Antibody Fv substitutions against a winged helix-turn-helix regulator

The target is a winged helix-turn-helix transcriptional regulator from a Vulcanimicrobiota bacterium.

Target sequence: MFGTAGLDSIFSALGDPTRRRMVERLARGPLRISDVAAGFAMSQPAISKHVKILERSGLVRREVVGREHRLRLSPVAMESASSWIERQRGYWTAAFDRLDAYLKPASAKGRRKKWAPTS

Starting Fv, numbered sequentially along each chain: VH: QVQLVQSGAEVKKPGSSVKVSCKASGGSISSLAVSWVRQAPGQGLEWMGWIYPSSGITNYAQKFQGRVIITADESSNTAYMELNSLKSEDTAVYYCAKEVPVPDESDGDDGFADVYIWGQGTMVTVSS VL: DIVLTQTPLSLPVSLGDQASISCRSSQSLLLLLFLNNLHWYLQKPGQSPKLLIYKVSNRLSGVPDRFSGSGSGTDFTLKISRVEAEDLGVYFCSQEGLNGPWTFGAGTKLELK

All structures and effects on binding here are computed predictions, untested by experiment.

The first mutant carries light-chain L33F and L98F, and is predicted to bind better than the starting design. Light-chain residue 33 leaves target Ala27 and Met78 to rest against Ile85, while residue 98 keeps target Ala27 and adds Leu73. Light-chain Leu32 also meets target Ala81. The larger rings may reach more nonpolar surface, though neither can be credited alone. This mutant becomes the parent, the design on which further substitutions are made.

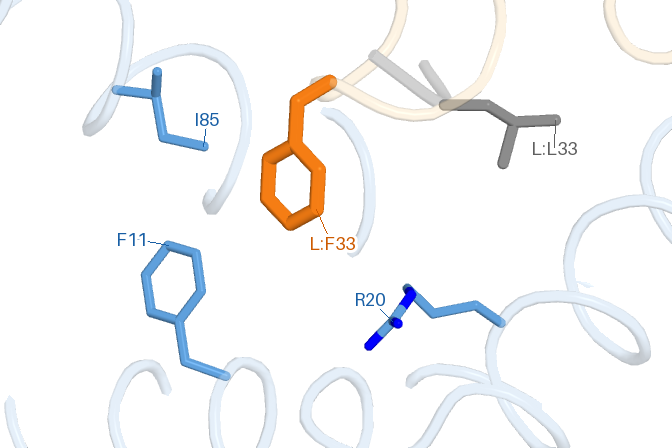
Light-chain L33F near target Phe11, Arg20 and Ile85, with the old binder overlaid on the new pose, the old side chain gray, the new one orange and target residues blue. Each close-up shows one of several predicted models, with close polar atoms joined by dashes; the text goes by what most predictions agree on, which may be fewer bonds.

With heavy-chain S31G and light-chain N37S, the modeled grip on the target is tighter than before. Heavy-chain Gly31 only grazes target Asp35 and Ala38, where the serine had no stable contact, and light-chain residue 37 has none in either form. The benefit may be indirect: the heavy-chain Gly108 backbone now hydrogen-bonds to target Arg20, heavy-chain Asp110 lies against target Pro17 and Arg21, and light-chain Lys55 is no longer near that arginine's like charge. Heavy-chain Ser54 and Phe112 lose contacts with target Asp35 and Phe40, respectively. Both substitutions are carried forward.

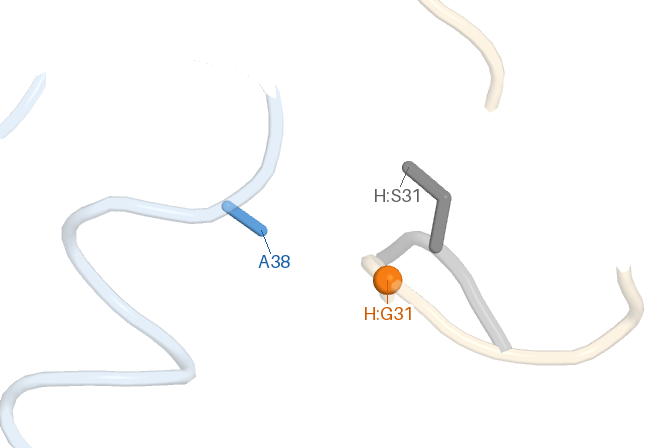
Heavy-chain S31G beside target Ala38.

Heavy-chain S55A leaves the Fv a far weaker predicted binder. In CDR-H2, the serine sits against target Arg32 and hydrogen-bonds to Asp35, whereas alanine merely brushes target Pro30 and Arg70. Nearby, heavy-chain Tyr52 loses its hydrogen bond to target Arg28, and heavy-chain Ile57 comes off target Leu31. The small hydroxyl probably helps seat the whole loop, and the parent keeps it.

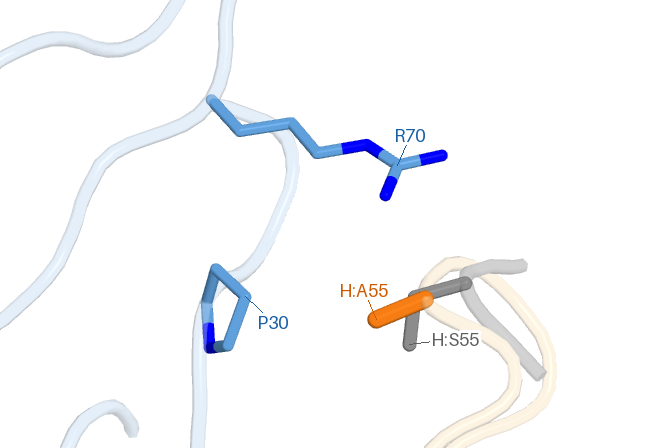
Heavy-chain S55A near target Pro30 and Arg70, with the old binder overlaid on the new pose.

Versus the parent, heavy-chain F112Y with light-chain F34S is predicted to bind worse. The tyrosine, in CDR-H3, reaches target Phe40, where its predecessor only skimmed Arg21. In CDR-L1, however, serine gives up the phenylalanine's packing against target Leu14, Arg20 and Val23. Heavy-chain Gly108 and Asp110 lose contacts too, so either loop could account for the decline. Neither substitution is kept.

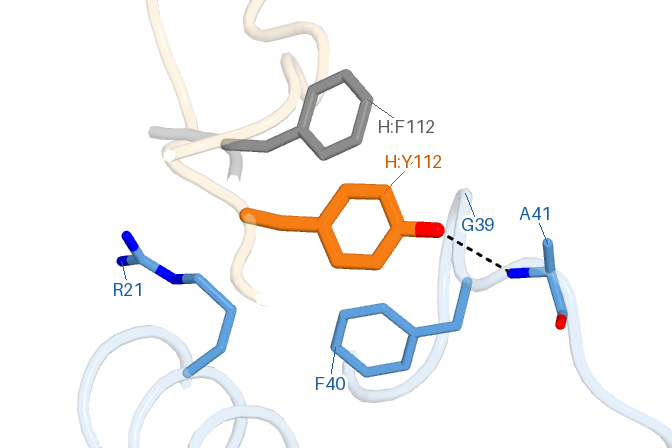
Heavy-chain F112Y with target Arg21, Gly39, Phe40 and Ala41.

The light-chain L32H and N99I mutant has a looser computed grip than the parent. The more polar histidine loses the leucine's contacts with target Met78, Ala81 and Ser82. In CDR-L3, the backbone hydrogen bond from residue 99 to target Ala27 disappears, which suggests altered loop placement. The Fv shifts on the target, and a new salt bridge from heavy-chain Glu74 to target Arg32 apparently does not compensate. The parent stands.

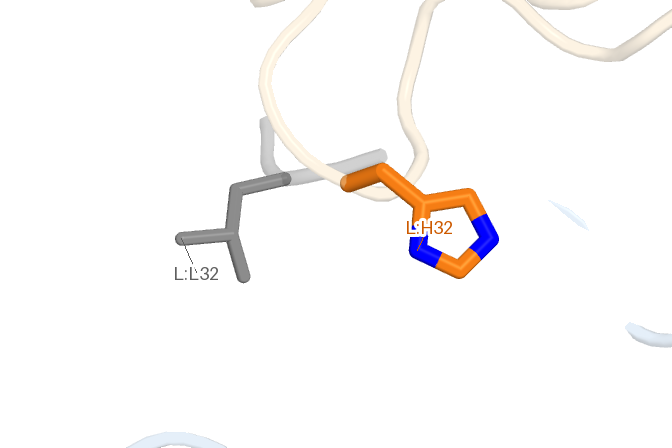
Light-chain L32H, with the old binder overlaid on the new pose and no target residue close enough to draw.

Heavy-chain Y52D with light-chain F34R makes the Fv a far weaker binder in the prediction. The mutant cannot be placed reliably, so its contacts are unknown. In the parent, the tyrosine hydrogen-bonds to target Arg28 and lies against Leu31 and Asp35, while the phenylalanine covers target Leu14, Arg20 and Val23. Replacing these rings with charges plausibly costs packing, and the pair is dropped.

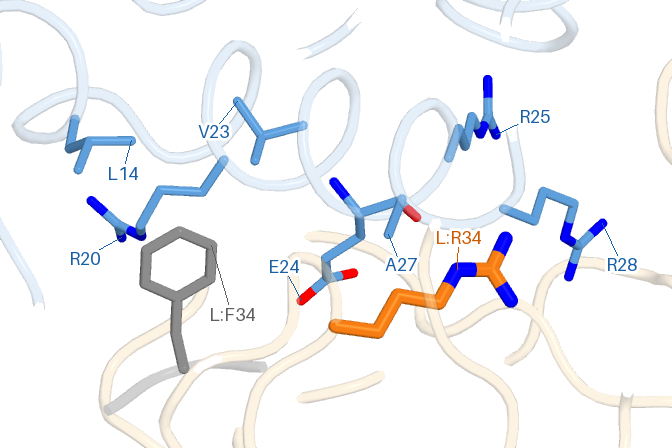
Light-chain F34R overlaid on the earlier design's pose, near target residues including Leu14, Arg20, Val23 and Glu24.

Compared with the parent, heavy-chain P101I is expected to bind better. The CDR-H3 proline makes only glancing contact with target Arg21, while isoleucine settles against target Gly39. A branched nonpolar side chain may suit the backbone that a glycine leaves exposed, and removing proline could also relax the binder's loop. The substitution joins the parent.

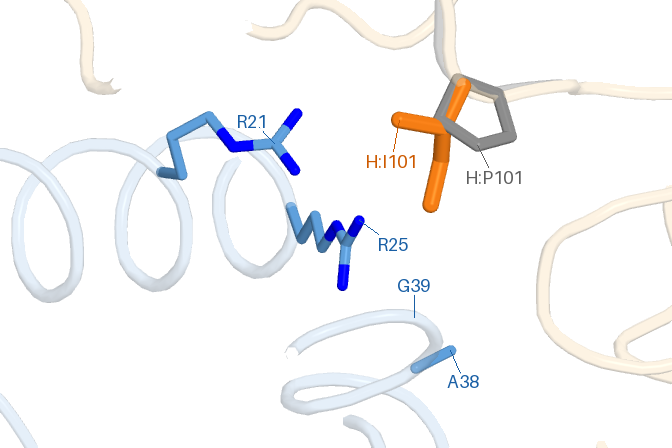
Heavy-chain P101I with target Arg21, Arg25, Ala38 and Gly39.

With heavy-chain S55Y and light-chain F34M, the predicted grip is far looser than before. No dependable pose emerges. Tyrosine may be too bulky for the serine's place beside target Arg32 and Asp35, and methionine may not reproduce the ring's fit against target Leu14, Arg20, Val23 and Glu24. The effects cannot be separated, and both are set aside.

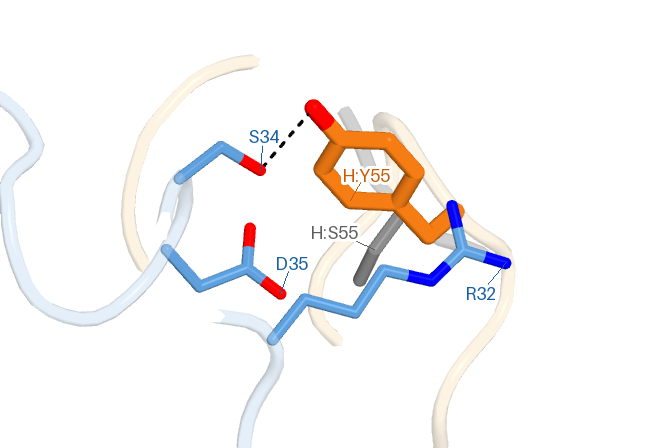
Heavy-chain S55Y with target Arg32, Ser34 and Asp35.

Heavy-chain Y116K with light-chain G97S leaves a far weaker binder, as modeled. The tyrosine lightly touches target Arg28, and lysine puts a positive charge beside that arginine. Light-chain residue 97 just grazes target Ala27 either way. Repulsion is the most visible explanation, although losing glycine's flexibility could also matter. The parent is unchanged.

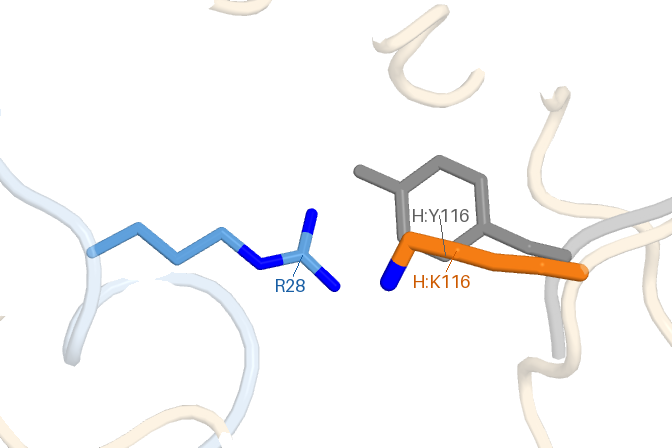
Heavy-chain Y116K beside target Arg28.

Against the parent, heavy-chain D114E with light-chain L35N is computed to bind worse. Glutamate preserves the aspartate's salt bridges to target Arg21 and Arg25, but asparagine loses the leucine's packing against target Glu24. Heavy-chain Leu32 also leaves target Arg25 and Ala38, and light-chain Lys55 approaches the like charge of target Arg21. Keeping the salt bridges seems insufficient when nearby packing suffers. Neither change is retained.

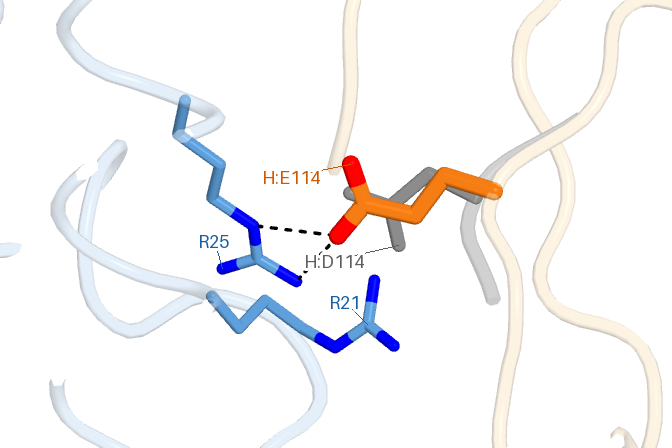
Heavy-chain D114E with target Arg21 and Arg25.

The mutant with heavy-chain G31L and light-chain F33Q has a looser predicted hold on the target. Leucine, like glycine, only brushes target Ala38, while glutamine abandons the ring's contacts with target Phe11 and Ile85. That hydrophobic patch probably suits a polar amide poorly, though heavy-chain Ser55 also loses its hydrogen bond to target Asp35. The parent stays.

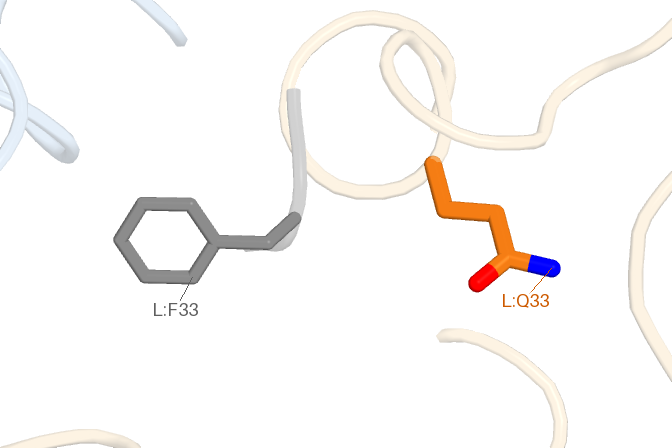
Light-chain F33Q, with the old binder overlaid on the new pose and no target residue near enough to show.

Heavy-chain L32T with light-chain L31N is expected to leave the Fv a far weaker binder. The shorter threonine, in CDR-H1, keeps target Ala38 but loses Arg25, and light-chain residue 31 loses its backbone hydrogen bond to target Ser82. CDR-H3 gains packing at target Phe40 while giving up contacts at Pro17 and Arg20. Either leucine may help position its loop, and both remain in the parent.

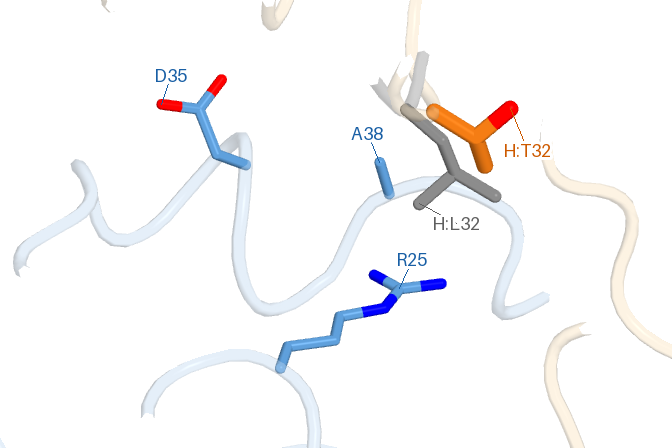
Heavy-chain L32T with target Arg25, Asp35 and Ala38.

Relative to the parent, heavy-chain L32F is predicted to bind far worse. There is no trustworthy pose from which to read new contacts. Leucine fits against target Arg25 and Ala38, where a rigid ring may be too large. Together with the threonine mutant, this suggests a site sensitive to size and shape. The substitution is discarded.

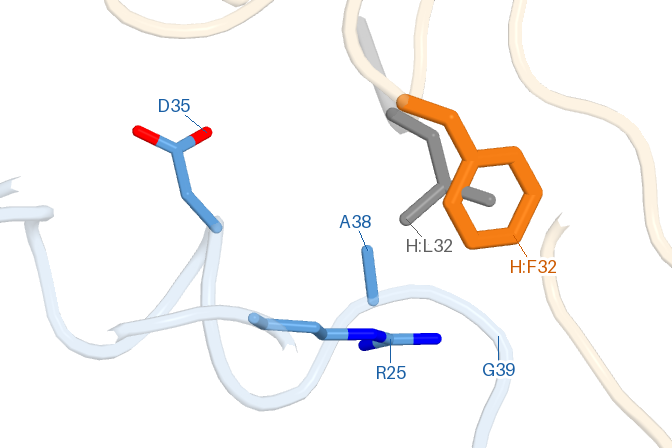
Heavy-chain L32F with target Arg25, Asp35, Ala38 and Gly39.

With heavy-chain D110F and F112E, the modeled grip is about as tight as before. Phenylalanine loses the aspartate's packing at target Pro17 and its salt bridge to Arg21, and heavy-chain Gly108 releases target Arg20. Glutamate, however, turns a marginal contact with target Arg21 into a salt bridge and a backbone hydrogen bond. The relocated charge may offset the losses, but the parent is retained.

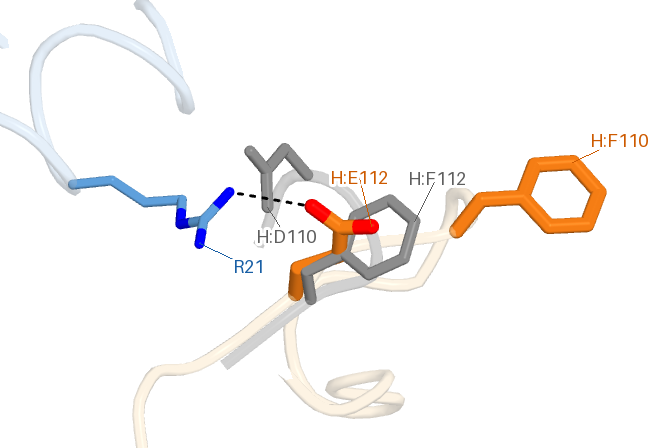
Heavy-chain D110F and F112E near target Arg21, with the old binder overlaid on the new pose.

The best design combines heavy-chain S31G and P101I with light-chain L33F, N37S and L98F. It is predicted to bind far better than the start, with moderate confidence in the modeled interface.

Final sequence: VH: QVQLVQSGAEVKKPGSSVKVSCKASGGSISGLAVSWVRQAPGQGLEWMGWIYPSSGITNYAQKFQGRVIITADESSNTAYMELNSLKSEDTAVYYCAKEVIVPDESDGDDGFADVYIWGQGTMVTVSS VL: DIVLTQTPLSLPVSLGDQASISCRSSQSLLLLFFLNSLHWYLQKPGQSPKLLIYKVSNRLSGVPDRFSGSGSGTDFTLKISRVEAEDLGVYFCSQEGFNGPWTFGAGTKLELK

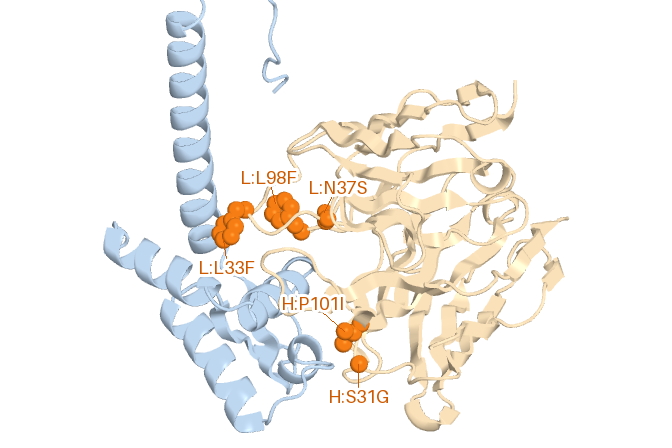
The final complex, with the target pale blue, the binder pale orange and side chains that differ from the start as orange spheres.

The predictions favor acidic side chains facing the target's arginines: heavy-chain Asp110 and Asp114 around target Arg21 and Arg25, and heavy-chain Glu99 and light-chain Glu96 at target Arg28. On the target's helices they favor a hydrophobic CDR-L1, with light-chain Phe33 at target Phe11 and Ile85, light-chain Phe34 at target Leu14 and Val23, and leucines on either side. Light-chain Phe98 adds a ring at target Ala27. These light-chain packing preferences all come from paired substitutions.

Single substitutions give the clearest predicted preferences, all in the heavy chain: a small hydroxyl at 55 for target Asp35, leucine over phenylalanine at 32 for target Arg25 and Ala38, and isoleucine over proline at 101 for target Gly39. Less directly, the predictions favor keeping aromatic heavy-chain Tyr52, and avoiding bulk at heavy-chain 55, positive charge beside target Arg28, and polar replacements across light-chain 31 to 35.